# Mutating an antibody Fv against a heme biosynthesis enzyme

The target is an enzyme of heme biosynthesis from Bacteroidota, possibly a single domain of it. The site in question is a mostly helical surface that mixes charged and hydrophobic side chains.

Target sequence: MSFSEARLKQLLDLELQSPNDPFLKFALAQEYAAMPDRIAAEMYYEILLEKFPDYLPTYYQYAKLQEEKNETATAKDWYEQGIALAKKQADSKTLSELEAALFLLD

Starting Fv: VH: QVQLVQSGAEVKKPGASVKVSCKASGYTDTNERMNWVRQAPGQGLEWMGNIRLFSKSLNYNEKFKNRVTMTRDTSTSTVYMELSSLRSEDTAVYYCARLAFQEDDYWGQGTLVTVSS VL: DIVMTQSPDSLAVSLGERATINCKSSQSRLLKLVAPLFNTWYQQKPGQPPKLLIYWISERASGVPDRFSGSGSGTDFTLTISSLQAEDVAVYYCQNMVGFKITFGGGTKVEIK

Predicted complex (target, then binder):
Amino acid sequence: MSFSEARLKQLLDLELQSPNDPFLKFALAQEYAAMPDRIAAEMYYEILLEKFPDYLPTYYQYAKLQEEKNETATAKDWYEQGIALAKKQADSKTLSELEAALFLLD
Amino acid sequence: QVQLVQSGAEVKKPGASVKVSCKASGYTDTNERMNWVRQAPGQGLEWMGNIRLFSKSLNYNEKFKNRVTMTRDTSTSTVYMELSSLRSEDTAVYYCARLAFQEDDYWGQGTLVTVSS
Amino acid sequence: DIVMTQSPDSLAVSLGERATINCKSSQSRLLKLVAPLFNTWYQQKPGQPPKLLIYWISERASGVPDRFSGSGSGTDFTLTISSLQAEDVAVYYCQNMVGFKITFGGGTKVEIK
Repeated sequence: MSFSEARLKQLLDLELQSPNDPFLKFALAQEYAAMPDRIAAEMYYEILLEKFPDYLPTYYQYAKLQEEKNETATAKDWYEQGIALAKKQADSKTLSELEAALFLLD
Repeated sequence: QVQLVQSGAEVKKPGASVKVSCKASGYTDTNERMNWVRQAPGQGLEWMGNIRLFSKSLNYNEKFKNRVTMTRDTSTSTVYMELSSLRSEDTAVYYCARLAFQEDDYWGQGTLVTVSS
Repeated sequence: DIVMTQSPDSLAVSLGERATINCKSSQSRLLKLVAPLFNTWYQQKPGQPPKLLIYWISERASGVPDRFSGSGSGTDFTLTISSLQAEDVAVYYCQNMVGFKITFGGGTKVEIK
């Protein structure tokens, strides 16, 4: 899968203007996740998990990335943490998505 | 308050191994990486690797990957760094540290490892 | 496999004058598109662990005086001490993180001229 350098540069410029916006960091992580080398995607997801632990969308995507790396135990742990957060936030749609992903993993 | 307390100084012979511990206290709910950084006498800081306290994620400096092992015991909030096949140039103070991402850093007190014949 | 090149190795500055320390990272072309939000500066005095000064390129850590400032973009980072004080005599290290791997610069010893 390819990505647009123009979109990436635009997102990076926006992030410089709003460095504490988890939505922008998540968008950057998703752009980098489409690249052959996903190091930058992991970096941005880890920032989100550390600095914005209540930003629920991170958990599915980070767990999925770890699953694709064959880091099954790590993926399972993050799906479970996402499930706990989705319950706390009463987000039944995201909860169902996380539970389905965890089920398919095991 | 977060504190990082390391095991005591070690004197080793060339060819031996050393295992340094770092116990974290005051952590409540973080999935941060714990870093190991060494400093030989009169030299700069050298990053050796990191491990997440509450997961299996490991990163090693390529220089050390064949001689270093980092492990954790989540029940005691302790991380370990083991360096094998010691040489005299491994004489250094070894620090554990919470680095990057944070507006405050936390460093252990350092563990002097002396390798001499 | 990032290399951080820090300059100068040592710097002698008169009290009250400006000290400027530079740090440059090696990076692939692709990594130049990543905002370098993780650039960090440390101060270290003899017999002590390093102490955080600047994180996220330009943010001062708690208790750090206003005379310390950080700046940079891309691969180039700068620590500035606007008016050197006697207690600022130390070795200063830059640090960067890319892909969960950390690299320190070689250090800059700052002395009173």

All structures here are computer models, and every binding outcome is a prediction drawn from them rather than a measurement. Binder residues are marked VH or VL and numbered sequentially along each chain; unmarked residues belong to the target. Each design mutates the reference, meaning the best design so far. The first reference is the starting Fv, which has no reliably modeled position on the target.

Design 1. Determine whether binding rises after VL Leu30Ala. Prediction: No, it stays flat. Shortening this CDR-L1 side chain leaves the Fv without a settled pose, so there are no dependable contacts to compare.

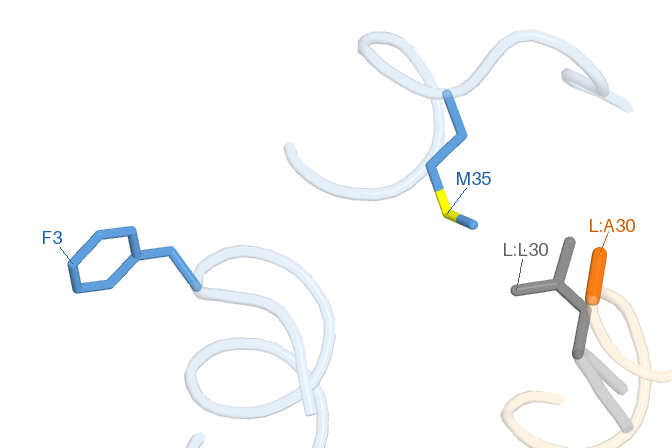
VL Leu30Ala near target Phe3 and Met35, with the old side chain gray, the new one orange and target residues blue. Each close-up shows one of several predicted models, with close polar atoms joined by dashes; the description keeps to bonds found in a majority of the models.

Design 2. Is the variant with VH Phe54Tyr and VL Phe100Arg a weaker or stronger partner for the target? Prediction: Apparently neither. Adding a hydroxyl in CDR-H2 and a positive charge in CDR-L3 leaves the placement uncertain, and the reference stays.

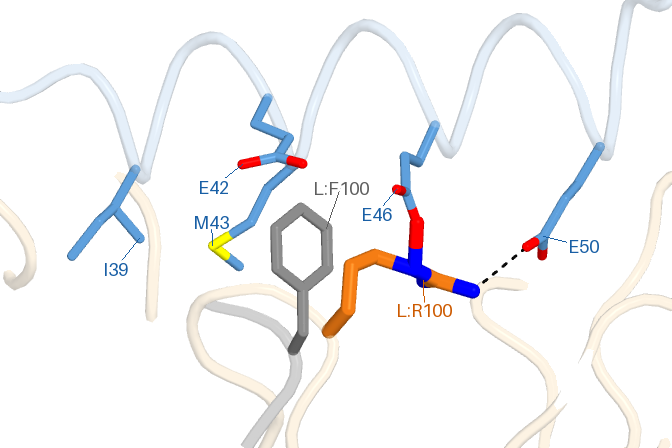
VL Phe100Arg with target Ile39, Glu42, Met43, Glu46 and Glu50.

Design 3. Rate VH Gln102Asp with VL Leu33Arg as positive, negative or null for affinity. Prediction: Null, most likely. A pose does emerge: VH Asp102 in CDR-H3 lies against Lys51, and VL Arg33 in CDR-L1 forms a salt bridge with Glu5. The charges are complementary, yet bring no predicted gain, and neither mutation is kept.

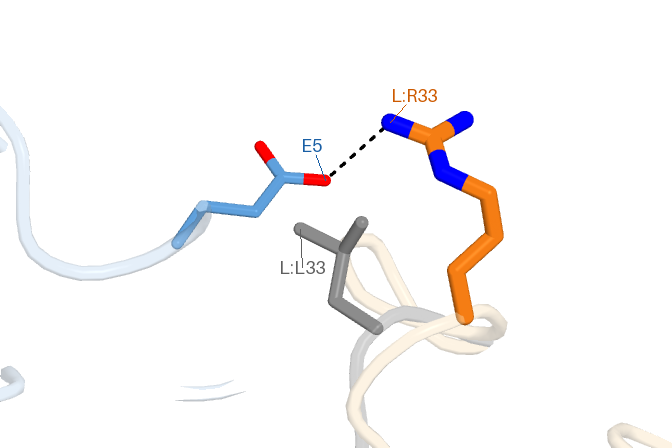
VL Leu33Arg beside target Glu5, with the old binder laid onto the new pose.

Design 4. What is the verdict on VL Val34Leu? Prediction: Neutral. With a longer hydrophobic side chain in CDR-L1, the Fv still finds no clear docking position. The starting Fv remains the reference.

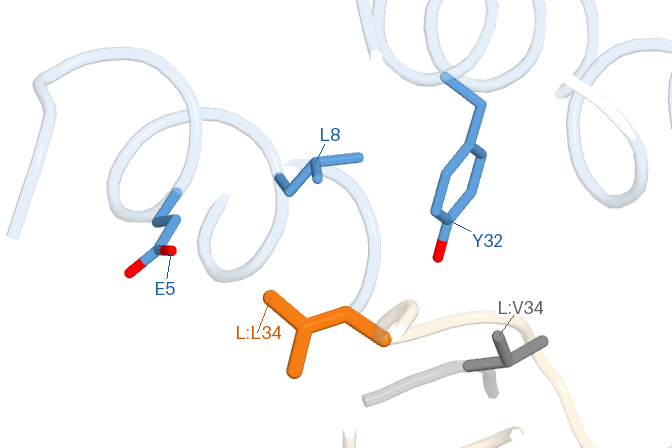
VL Val34Leu near target Glu5, Leu8 and Tyr32, with the old binder laid onto the new pose.

Design 5. A colleague thinks VH Ala100Ser with VL Phe100Leu binds more poorly than the reference. Is that true? Prediction: No, it binds more strongly. The Fv now takes a defined pose. VL Leu100 in CDR-L3 packs against Glu42, Met43 and Glu46, while VH Ser100 in CDR-H3 grazes Glu50. Leucine may fit this helix better than a rigid ring, and serine offers a hydroxyl near a carboxylate, but their contributions cannot be separated. This design becomes the reference.

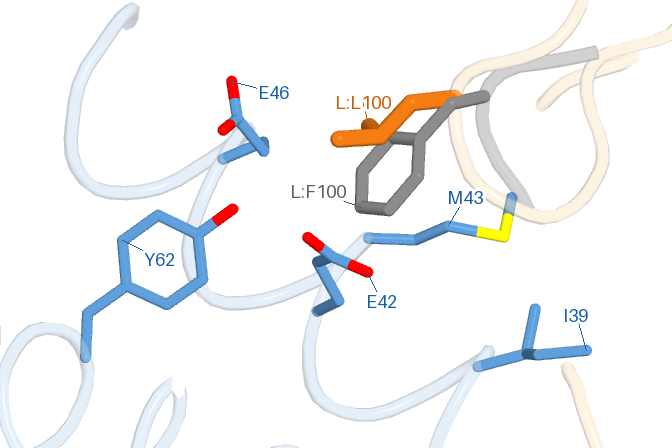
VL Phe100Leu with target Ile39, Glu42, Met43, Glu46 and Tyr62.

Design 6. Relative to the reference, is VH Arg33Val with VL Leu30Gln a tighter or looser binder? Prediction: Looser. VH Arg33 in CDR-H1 forms a salt bridge with Glu46, and VL Leu30 rests on Ile39. Neither replacement holds a steady contact, and the pose shifts. Losing the charge pair, the hydrophobic contact or both could explain the decline.

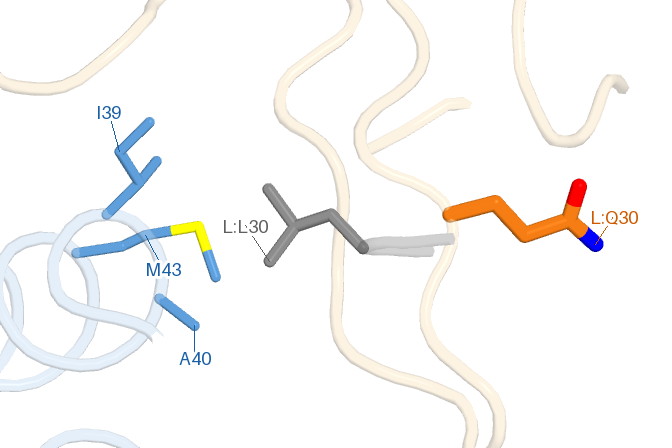
VL Leu30Gln with target Ile39, Ala40 and Met43.

Design 7. Determine whether binding rises after VH Arg52Tyr and VL Leu100Ile. Prediction: No, it falls sharply. In the reference, VH Arg52 in CDR-H2 pairs with Glu46 and lies against Trp78; the variant has no reliable pose. Tyrosine cannot supply the charge, and isoleucine's branch near the backbone may disturb the fit of VL residue 100 against Glu42, Met43 and Glu46.

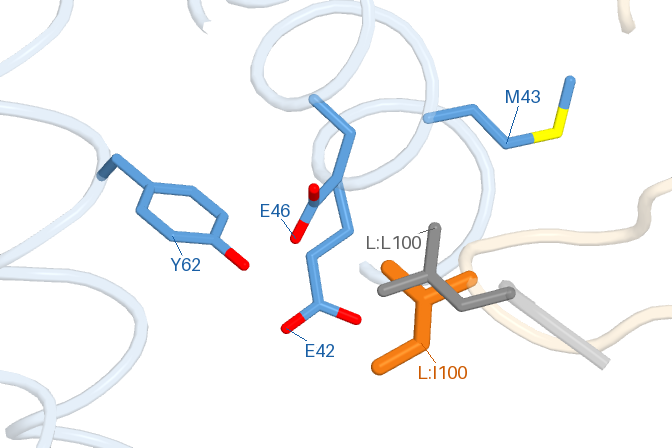
VL Leu100Ile with target Glu42, Met43, Glu46 and Tyr62.

Design 8. Is the variant with VH Ser55Tyr and VL Gly99Val a weaker or stronger partner? Prediction: Much weaker, it appears. VH Ser55 in CDR-H2 sits against Asp77, and VL Gly99 in CDR-L3 brushes Ile39 and Met43. With both enlarged, the defined pose disappears, which suggests that at least one position has little room.

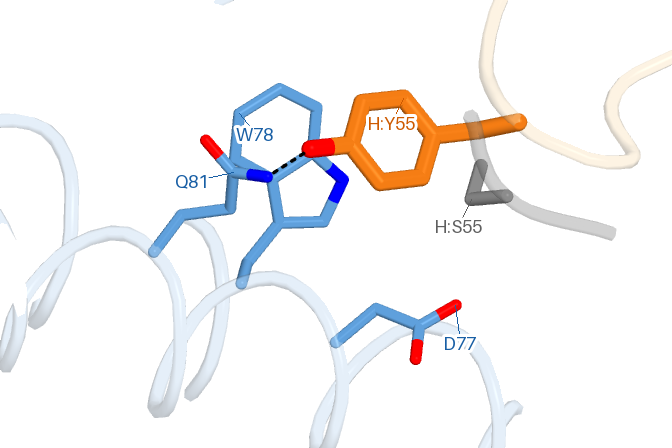
VH Ser55Tyr with target Asp77, Trp78 and Gln81.

Design 9. Rate VH Arg33Tyr with VL Leu30Phe as positive, negative or null for affinity. Prediction: Strongly negative, most likely. Aromatic rings replace the residues that engage Glu46 and Ile39, and the Fv no longer docks convincingly. As in design 6, these positions change together, so the loss cannot be assigned to one.

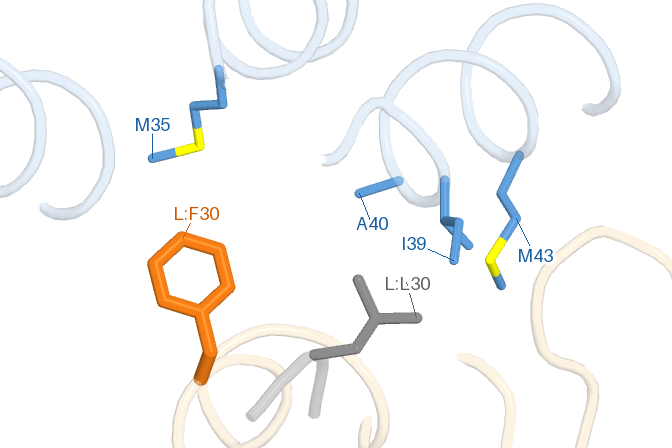
VL Leu30Phe near target Met35, Ile39, Ala40 and Met43, with the variant laid onto the earlier pose.

Design 10. What is the verdict on VH Arg33Ser with VH Phe54Tyr? Prediction: Detrimental. VH Ser33 trades the Glu46 salt bridge for a backbone hydrogen bond with Glu50, and VH Phe101 loses its packing on Glu46. VH Tyr54 skims Asp77, as the phenylalanine does, and also Gln81. Every design lacking VH Arg33 has declined, which points to its charge, although a second mutation is always present.

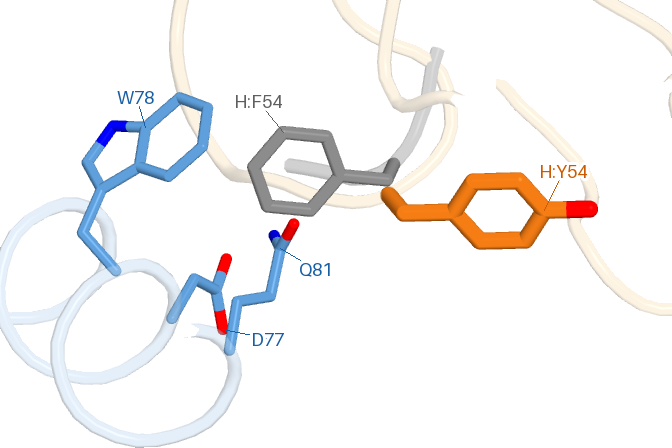
VH Phe54Tyr with target Asp77, Trp78 and Gln81.

Design 11. Does VH Phe54Ser with VL Ala35Tyr bind more poorly than the reference, as a colleague suspects? Prediction: No, binding is comparable. VH Ser54 still only grazes Asp77, along with Gln81, so the ring seems dispensable. In CDR-L1, VL Ala35 has no steady contact, whereas VL Tyr35 hydrogen-bonds to Asp37 and packs against Ile39. Meanwhile VL Val34 leaves Ala40 and VL Leu37 leaves Tyr44, perhaps canceling the gain. Design 5 remains the reference.

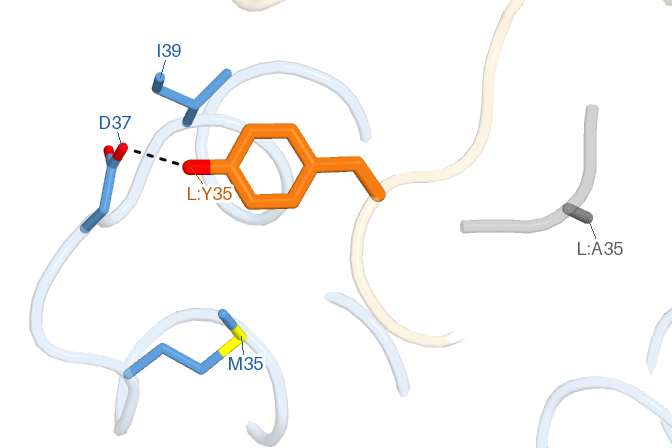
VL Ala35Tyr with target Met35, Asp37 and Ile39, with the old binder laid onto the new pose.

Design 12. Is VL Val98Met a tighter or looser binder? Prediction: Neither; affinity matches the reference. This CDR-L3 valine lightly touches Ile39 and Met43, while the longer methionine packs properly against Ile39. The same CDR-L1 contacts with Ala40 and Tyr44 are lost, possibly offsetting that packing, and the mutation is dropped.

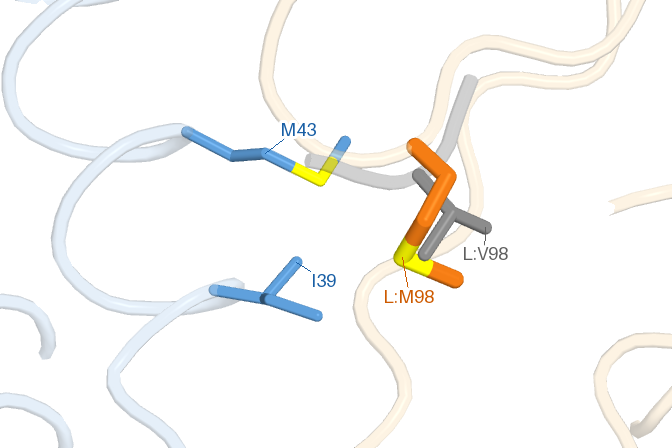
VL Val98Met with target Ile39 and Met43.

Design 13. Determine whether binding rises after VH Lys56His and VL Val34Leu. Prediction: Yes, it rises. VH Lys56 in CDR-H2 has no stable partner, but histidine packs against Ala73 and hydrogen-bonds to Asp77 through both side chain and backbone. Its compact polar ring plausibly suits this spot better than a flexible lysine. VL residue 34 moves from Tyr32 and Ala40 to Glu5, and an unfavorable approach of VH Glu32 to Glu50 disappears. VL Val34Leu alone is neutral in design 4, but that background lacks a pose, so the credit stays undivided. This is the new reference.

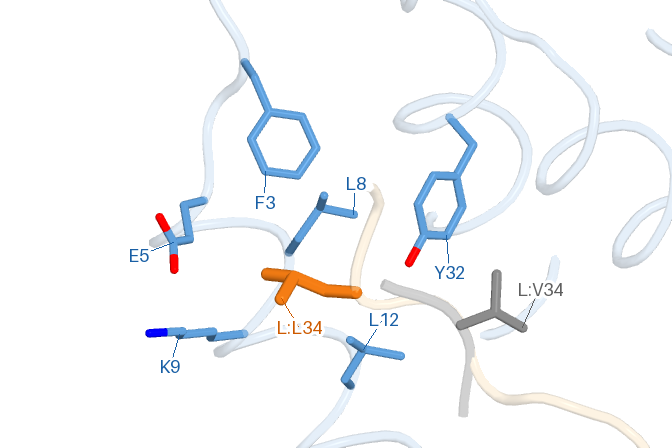
VL Val34Leu near target Glu5, Leu8, Leu12 and Tyr32, with the old binder laid onto the new pose.

Design 14. Is the VH Ser57Gly variant a weaker or stronger partner? Prediction: Stronger, it appears. Both residues only brush Thr74, so their own contacts do not explain the gain. Neighboring VH His56 now packs against Thr74, while VL Leu100 lets go of Glu42. Glycine's backbone freedom may help CDR-H2 settle onto the helix. The mutation is carried into the reference.

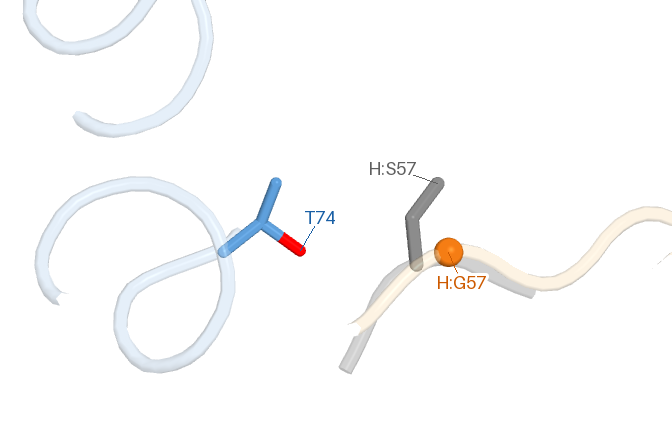
VH Ser57Gly beside target Thr74.

Design 15. Rate VL Pro36Ala as positive, negative or null for affinity. Prediction: Negative, most likely. The proline packs against Tyr44, and alanine makes no lasting contact. CDR-L1 also rearranges: VL Leu34 gains Ala40 and Met43, but VL Arg29 loses its Asp37 salt bridge and its packing on Ile39. Proline probably both covers the tyrosine and holds the loop in shape.

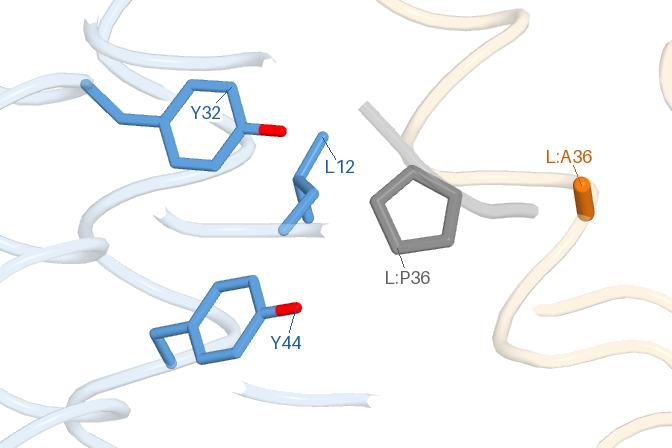
VL Pro36Ala with target Leu12, Tyr32 and Tyr44.

Design 16. What is the verdict on VL Leu34Gly with VL Gly99Met? Prediction: Severely detrimental. VL Gly34 gives up the leucine's packing on Glu5 and backbone hydrogen bond with Tyr32. VL Met99 packs against Ile39, which the glycine only brushes, but VH Ser100 loses a hydrogen bond to Glu50. A slacker CDR-L1 or a crowded CDR-L3 could be responsible; design 8 also enlarges VL Gly99 and fares badly.

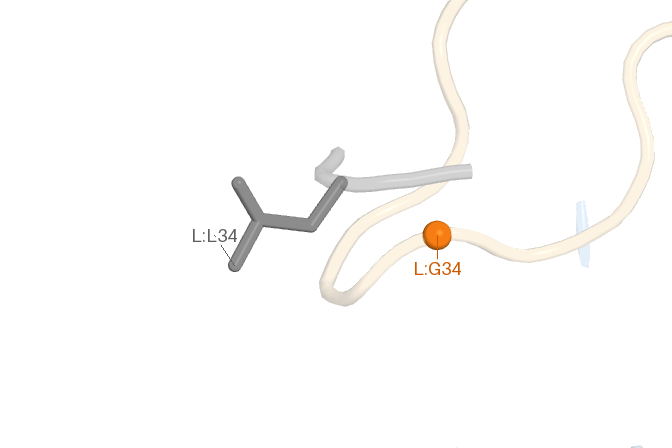
VL Leu34Gly with the old binder laid onto the new pose and no target residue close enough to draw.

Design 17. A colleague expects VH His56Leu with VL Leu30Phe to bind more poorly than the reference. Do you agree? Prediction: Yes, it binds more weakly. VH Leu56 keeps the packing on Ala73, Thr74 and Asp77 and makes backbone hydrogen bonds with Asp77 and Trp78, but its side chain cannot hydrogen-bond. VL Phe30 lies against Asp37 instead of the hydrophobic Ala40 and Met43, and VL Arg29 again loses its salt bridge. Either mutation could account for the decline.

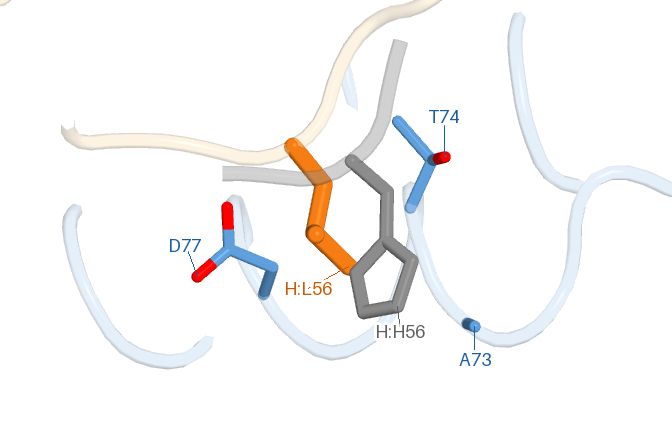
VH His56Leu with target Ala73, Thr74 and Asp77.

Design 14 is the best overall, carrying VH Lys56His, Ser57Gly and Ala100Ser with VL Val34Leu and Phe100Leu. It is predicted to bind far better than the starting Fv, with moderate confidence in the modeled interface.

Final Fv: VH: QVQLVQSGAEVKKPGASVKVSCKASGYTDTNERMNWVRQAPGQGLEWMGNIRLFSHGLNYNEKFKNRVTMTRDTSTSTVYMELSSLRSEDTAVYYCARLSFQEDDYWGQGTLVTVSS VL: DIVMTQSPDSLAVSLGERATINCKSSQSRLLKLLAPLFNTWYQQKPGQPPKLLIYWISERASGVPDRFSGSGSGTDFTLTISSLQAEDVAVYYCQNMVGLKITFGGGTKVEIK

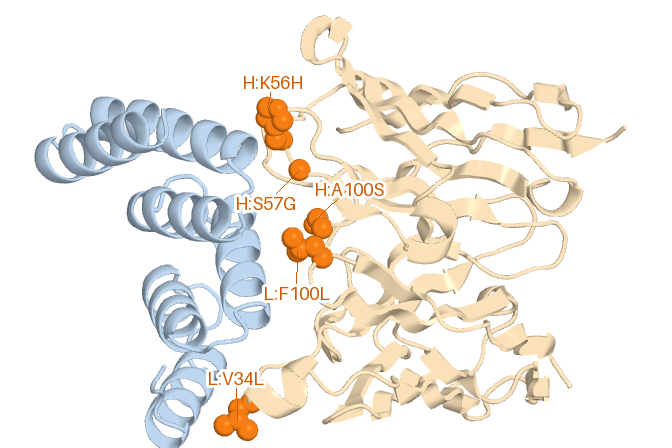
The final complex, with the target pale blue, the binder pale orange and side chains that differ from the start as orange spheres.

What does this target want from a binder? The predictions favor positive charges and hydrogen-bond donors facing its acidic residues: VH Arg33 and Arg52 at Glu46, VL Arg29 at Asp37, VH His56 at Asp77 and VH Ser100 at Glu50. They favor hydrophobic side chains along the central helix and beside it, with VL Leu30 on Ala40 and Met43, VL Pro36 on Tyr44, VL Leu100 against Glu46, and VL Phe38, VL Trp56 and VH Phe101 around Ile47. VL Leu34 reaches out to Glu5.

Single mutations give the clearest support, favoring glycine at VH 57 and proline at VL 36. Paired mutations suggest, less firmly, avoiding the loss of either VH arginine, added bulk at VH 55 or VL 99, a polar or aromatic residue at VL 30, and glycine at VL 34. Extra contacts at VL 35 or VL 98 bring no predicted gain when neighboring packing is lost.